Side-chain swaps in a nanobody against HmoA

The target was the bacterial heme-degrading monooxygenase HmoA: MIVTVFRSRLKDEGRADYFDLAPQMGALAQTMPGYRSHKVFTAEDGERVVIVEFDDEASQHDWSVNPLHVDAKKQGRANFYAEYSVQVCEVRRESRFKAGGS

The starting nanobody, numbered sequentially rather than by an antibody scheme, was: QVQLQESGGGLVQPGGSLRLSCAASGLTLDDFEMGWFRQAPGKEREFVAMIIWRTGTTDYADSVKGRFTISRDNGKNTVYLQMDSLKPEDTAVYYCAALYYGEDEDGGPGLDSSWGQGTQVTVSS

This is the structural model for those sequences.
């Protein structure tokens, strides 16, 4: 399993575009073969972290080069990201817990 | 689906005050953020203020810092924008916005956004 960790901070300018574009990229990621999940977190200091999970490295690569996703990253750099970084990670161990279905 | 309803817009003199409200329906968890954007005629929609619901952390555009205050009522999923020392340049349609998780068809969380219909604020002498 491959996990992508995308960390970013937004500018004041263009932040409305982020509100529109981020859900669209989440929806696009869900259409990709090998997609498992994604979630966006906003830290207390305003840093945003997006975690996207894929079955394997090939699936994550297809996402990273998807033309709509590439264009969205380009728009973000031009319009609303002050900074960002990307880490592509292989999951070496996993443990899950879910409270019962009540 | 999350629905947002704004209120409190109107006409006010320079130096005056207004309080905007935005009530959200359909939010089921505290894993969301809400806030305010504004759009003057012929301009792009600009960020005004935001609150992260879980922590109460606030953020403001530089142009409104010290004059505007965002706050929340946890019991009602409602945010307020207290606008003080209003200037003619604050004249705009003010939109409530939310960024939140809803359920997708597989029962997993999906990121989504909602916008209110807008409320007019006019600052003129």

All structures and outcomes here were computed, not measured, with each swap's effect inferred from a prediction of the complex.

Candidate 1. D112R, in the nanobody's CDR3, raised predicted affinity greatly over the starting design. Both Asp112 and Arg112 only grazed target Pro23, so direct contacts did not explain the gain. Reversing the charge may have suited a target surface bearing several acidic residues. This candidate became the incumbent, the base for subsequent swaps.

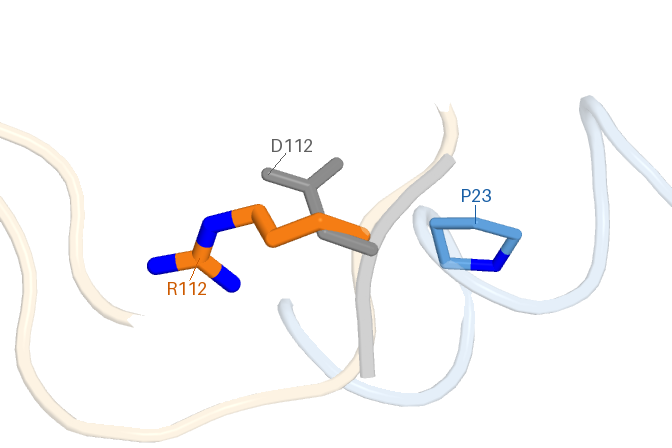
D112R beside target Pro23, with the old side chain in gray, the new one in orange and target residues in blue. Each close-up shows one of several predicted models, with close polar atoms joined by dashes; only those that persist from model to model count as bonds in the text.

Candidate 2. With D59N in CDR2, predicted affinity fell. Asp59 had formed a salt bridge with target Arg15, whereas Asn59 made only a hydrogen bond to it. The two side chains are nearly the same shape, so the lost negative charge was the likely cause. The incumbent stayed.

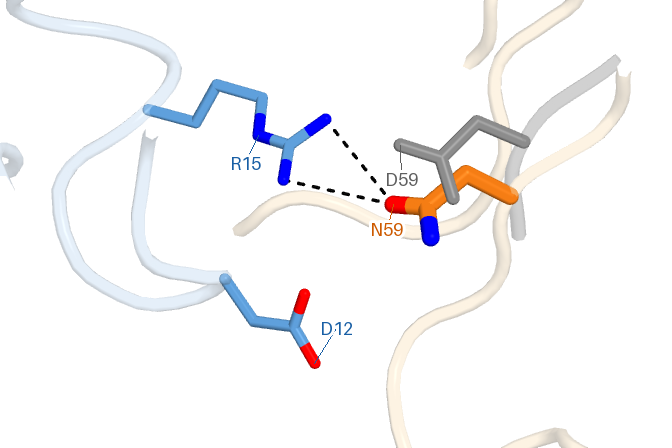
D59N with target Asp12 and Arg15.

Candidate 3. T57Y in CDR2, together with R112Y and S113F in CDR3, decreased predicted affinity sharply. In the incumbent, Thr57 rested against target Glu44, Arg112 brushed Pro23 and Ser113 hydrogen-bonded to the backbone of Phe19. The candidate could not be placed reliably on the target, leaving the new contacts and individual effects unknown. It was dropped.

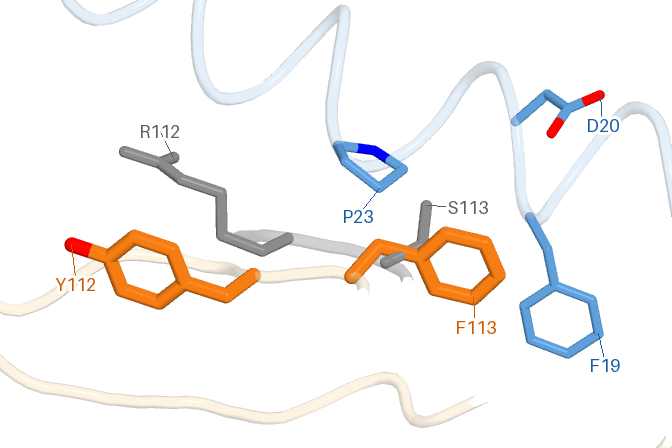
S113F and R112Y with target Phe19, Asp20 and Pro23.

Candidate 4. Combining E33D in CDR1 with L111F and R112L in CDR3 made predicted affinity fall steeply. Glu33 had paired with target Arg48, and Leu111 had nestled against target Ala22, Pro23 and His38. No dependable binding arrangement emerged. A shorter acid, a bulkier hydrophobe or the loss of Arg112 could each have contributed, and none of the swaps was kept.

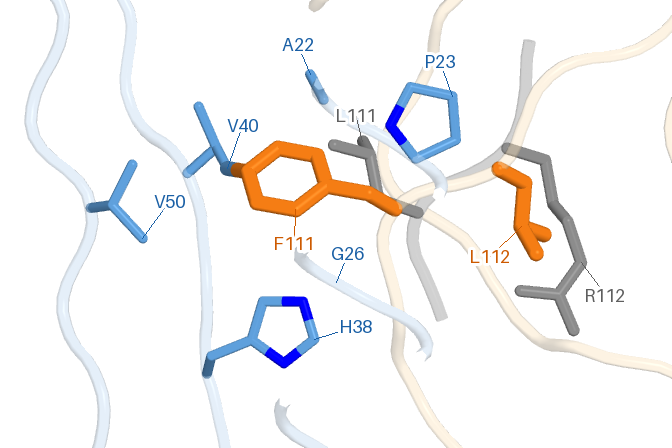
L111F and R112L with target residues including Ala22, Pro23, His38 and Val40.

Candidate 5. The CDR3 pair Y101Q and E103R left predicted affinity essentially unchanged. Gln101 preserved Tyr101's hydrogen bond to the backbone of target Val40 but not its packing against Lys39. Position 103 made no lasting contact before or after. Elsewhere, the nanobody's Asp31 lost its salt bridge to target Lys39, while its Leu111 reached target Val40. These changes may have offset each other, and the incumbent stood.

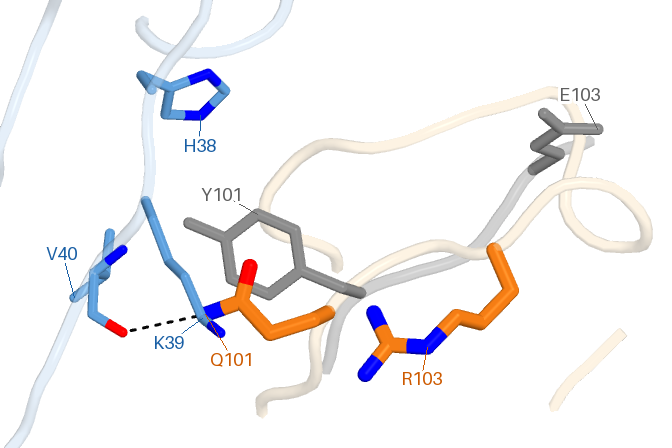
Y101Q and E103R with target His38, Lys39 and Val40.

Candidate 6. Y101R alone decreased predicted affinity. Arg101 retained neither the packing against target Lys39 nor the bond to the Val40 backbone, and the nanobody's Asp31 again lost its salt bridge. A positive side chain was plausibly unwelcome beside the target's lysine. Tyr101 was retained.

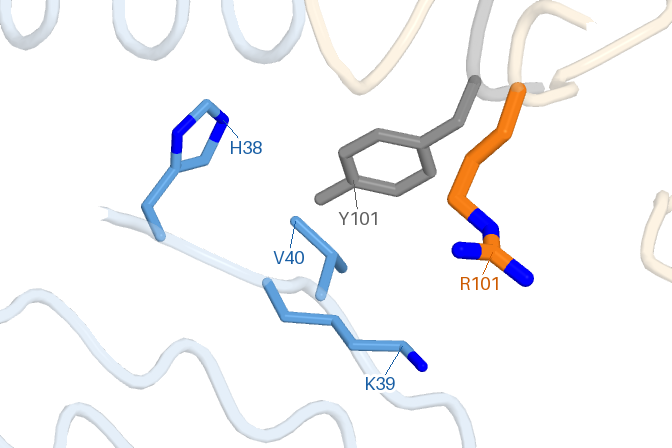
Y101R with target His38, Lys39 and Val40.

Candidate 7. After P109W and S113Y, both in CDR3, predicted affinity fell a long way. Pro109 had made a backbone hydrogen bond to target Gln30, and Ser113 had bonded to the backbone of target Phe19. The new complex was too uncertain to interpret and was set aside. Like candidate 3, it carried an aromatic ring at 113, hinting at limited room there.

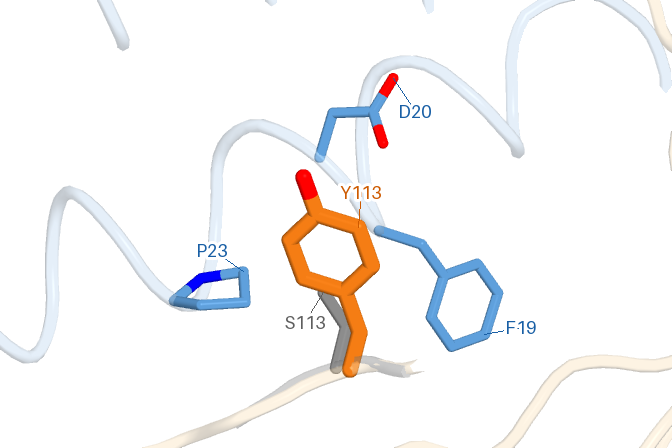
S113Y with target Phe19, Asp20 and Pro23.

Candidate 8. T57Y, P109W and S113N together increased predicted affinity. Where Thr57 had touched only target Glu44, Tyr57 spread across the Glu44–Asp45–Gly46 loop and hydrogen-bonded to the Asp45 backbone. Trp109 kept the backbone bond to target Gln30. Asn113 preserved serine's bond to the target Phe19 backbone, added one to Asp20 and packed against Phe19 and Pro23. The nanobody's Thr55 also reached target Glu44, and its Glu33 replaced Met50 against target Phe19.

No swap could be credited alone. However, Tyr57 and Trp109 had appeared in candidates 3 and 7, which strengthened the suspicion that the rings at 113 had hurt those designs. This candidate became the incumbent.

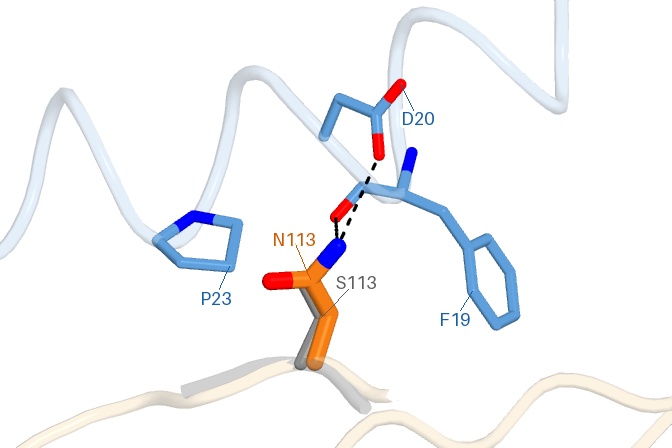
S113N with target Phe19, Asp20 and Pro23.

Candidate 9. Predicted affinity fell with L111V in CDR3. Val111 kept leucine's contacts with target Ala22 and Pro23 and even added Val40, so the contacts alone did not account for the decline. The shorter, beta-branched side chain may have filled the space less snugly. Leu111 stayed.

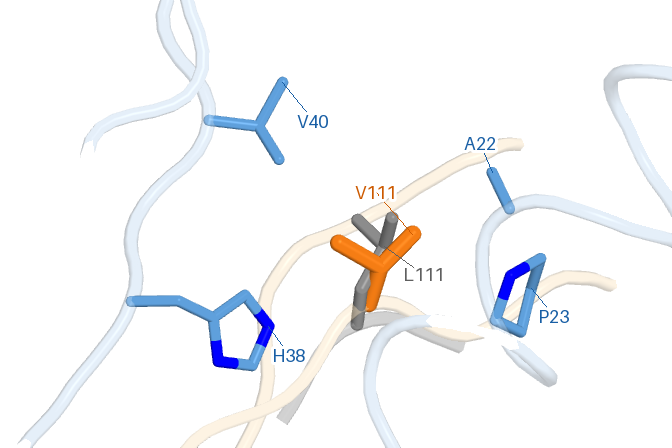
L111V with target Ala22, Pro23, His38 and Val40.

Candidate 10. D59T in CDR2 and L99I in CDR3 brought a large decrease in predicted affinity. Asp59 had paired with target Arg15, and Leu99 had lain against target Phe19 and Pro23. The prediction gave no trustworthy placement. Losing the acid had already been costly in candidate 2, but isoleucine's share could not be separated. Both swaps were discarded.

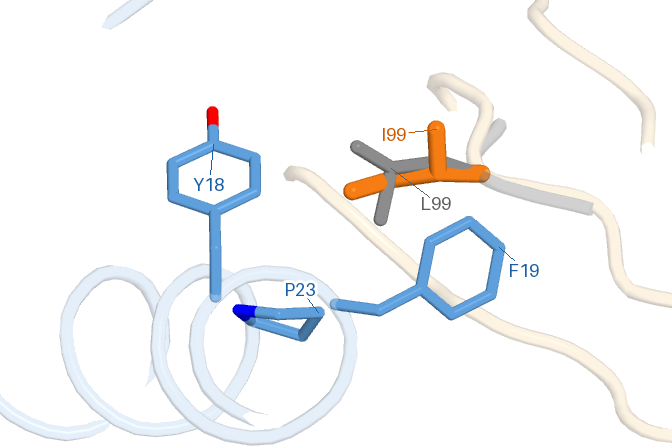
L99I with target Tyr18, Phe19 and Pro23.

Candidate 11. With Y57S and L111N, predicted affinity fell markedly. Ser57 touched target Glu44 and bonded to its backbone but gave up tyrosine's reach to Asp45 and Gly46. Asn111 met target Val40 instead of Ala22 and Pro23. Among other shifts, the nanobody's Tyr101 lost its bond to the target Val40 backbone. Reduced packing at both swapped sites probably mattered, and the incumbent remained.

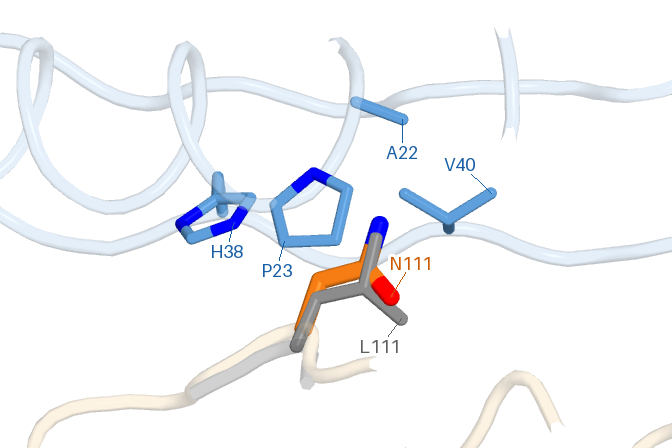
L111N with target Ala22, Pro23, His38 and Val40.

Candidate 12. I52T and Y57H in CDR2, plus Y101W in CDR3, decreased predicted affinity substantially. Thr52 touched target Thr42 as isoleucine had. His57 still covered the target loop, though its hydrogen bond moved from the Asp45 backbone to that of Glu44. Trp101 kept tyrosine's contacts and added packing against target His38 and Val40. With so much preserved, the contacts offered no clear explanation. The swaps were not carried forward.

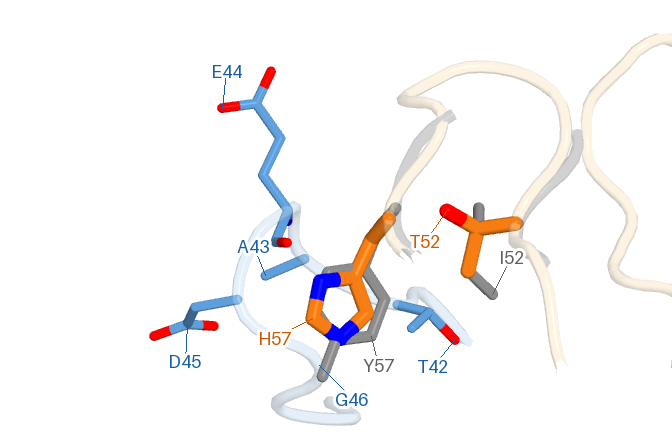
Y57H and I52T with target Thr42, Ala43, Glu44, Asp45 and Gly46.

Candidate 13. Predicted affinity fell heavily with I52T, Y101E and N113L. The replaced residues had engaged target Thr42, Lys39 and Val40, and the helix around Phe19, respectively. No convincing complex was obtained. Leucine cannot make asparagine's side-chain hydrogen bonds, which offered one possible reason among the three swaps. The incumbent was kept.

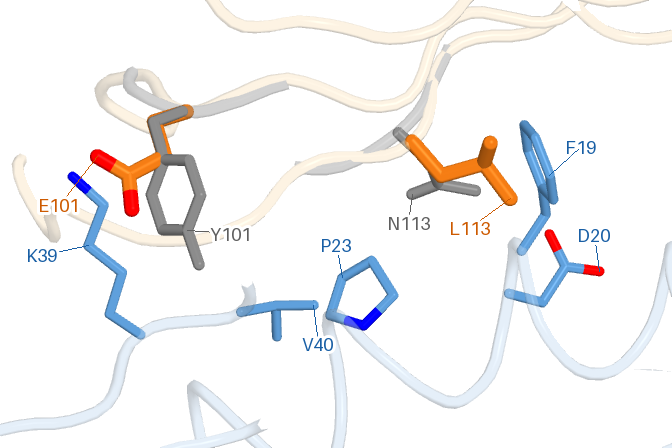
Y101E and N113L, laid onto the incumbent's pose, with target Phe19, Asp20, Pro23, Lys39 and Val40.

Candidate 14. G110R in CDR3 held predicted affinity roughly level. Gly110 had hardly reached target Gln30, whereas Arg110 lay against both Ala27 and Gln30. The position evidently had room for a long side chain, but the extra contact brought no clear benefit, and glycine stayed.

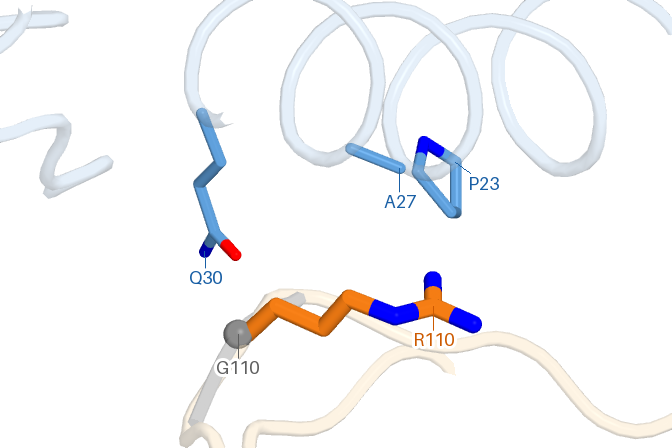
G110R with target Pro23, Ala27 and Gln30.

Candidate 15. D59M, Y101M and R112L caused predicted affinity to decrease greatly. Met59 leaned on target Arg15 without the salt bridge. Met101 packed along target His38, Lys39 and Val40 but lacked the hydrogen bond, and Leu112 only skimmed target Pro23, as arginine had. The nanobody's Leu111 gained contacts, while its Asp62 lost a backbone bond to target Asp12. Nonpolar packing apparently did not make up for the lost charges and hydrogen bonds, and the candidate was dropped.

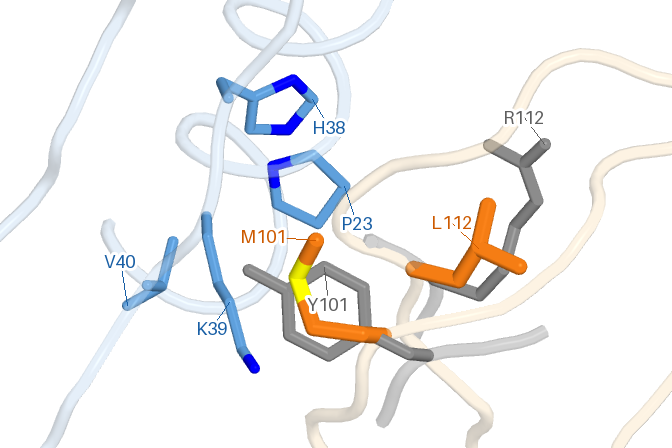
Y101M and R112L with target Pro23, His38, Lys39 and Val40.

Candidate 16. L29N in CDR1 and T58I in CDR2 made predicted affinity rise. Neither position touched the target consistently before or after, so contacts could not explain the result. An indirect effect on loop shape was possible, though it could not be assigned to either swap. This candidate became the incumbent.

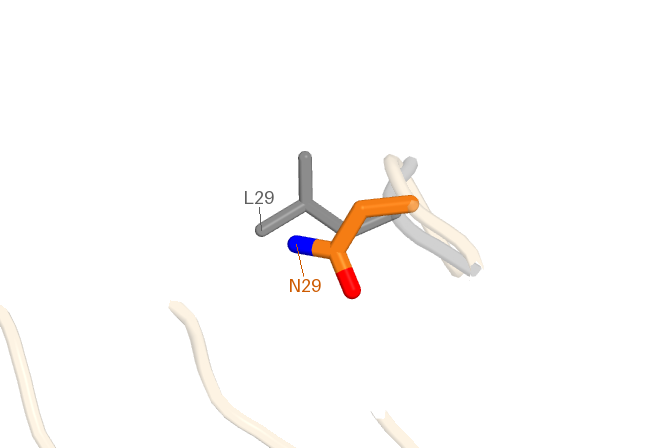
L29N, with no target residue near enough to be drawn.

Candidate 17. With E33P in CDR1, predicted affinity fell sharply. Glu33 had packed against target Phe19 and formed a salt bridge with Arg48. The candidate found no reliable position on the target. Proline removed the charge and restricted the backbone, and either could have been responsible. Glu33 was retained.

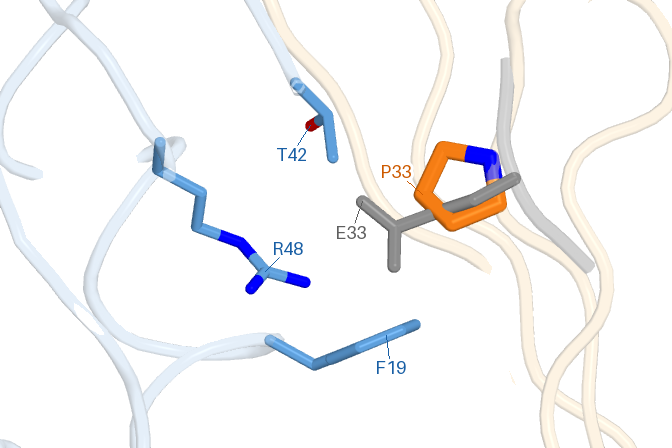
E33P with target Phe19, Thr42 and Arg48.

The best design overall was candidate 16, carrying L29N, T57Y, T58I, P109W, D112R and S113N. Its predicted affinity was far above that of the start, although its interface was modelled with only moderate confidence.

Its sequence was: QVQLQESGGGLVQPGGSLRLSCAASGLTNDDFEMGWFRQAPGKEREFVAMIIWRTGYIDYADSVKGRFTISRDNGKNTVYLQMDSLKPEDTAVYYCAALYYGEDEDGGWGLRNSWGQGTQVTVSS

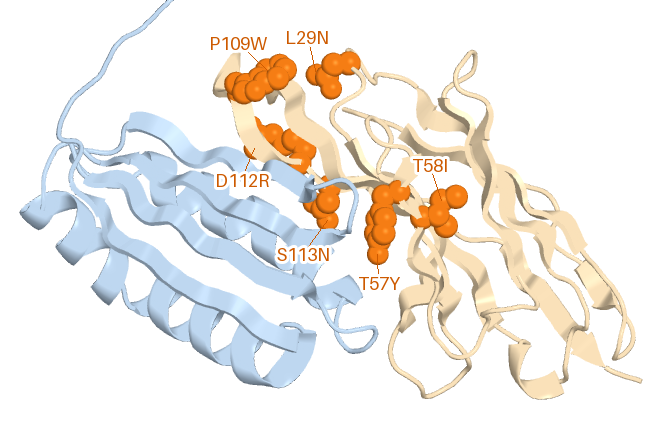
The final complex, with the target in pale blue, the nanobody in pale orange and side chains differing from the start as orange spheres.

The predictions favored a binder that covered the target's Arg15–Pro23 helix with hydrophobic side chains. Nanobody Phe37, Met50, Ala97 and Leu99 gathered around target Phe19, Trp115 met Ala16 and Asp20, and Leu111 lay against Ala22 and Pro23, where leucine outperformed valine. Around that patch, nanobody acids paired with target bases: Asp59 with Arg15, Glu33 with Arg48 and Asp31 with Lys39. Single swaps supported the first two pairings.

The favored design also had arginine rather than aspartate at 112, and Tyr101 bonding to the target Val40 backbone. With evidence only from combined swaps, the predictions leaned toward a compact polar residue at 113, such as asparagine, and a tyrosine at 57 to span the target's Glu44–Gly46 loop. They argued against neutralizing Asp59, putting proline at 33 or arginine at 101, shrinking Leu111 and, less certainly, placing bulky hydrophobic residues at 113.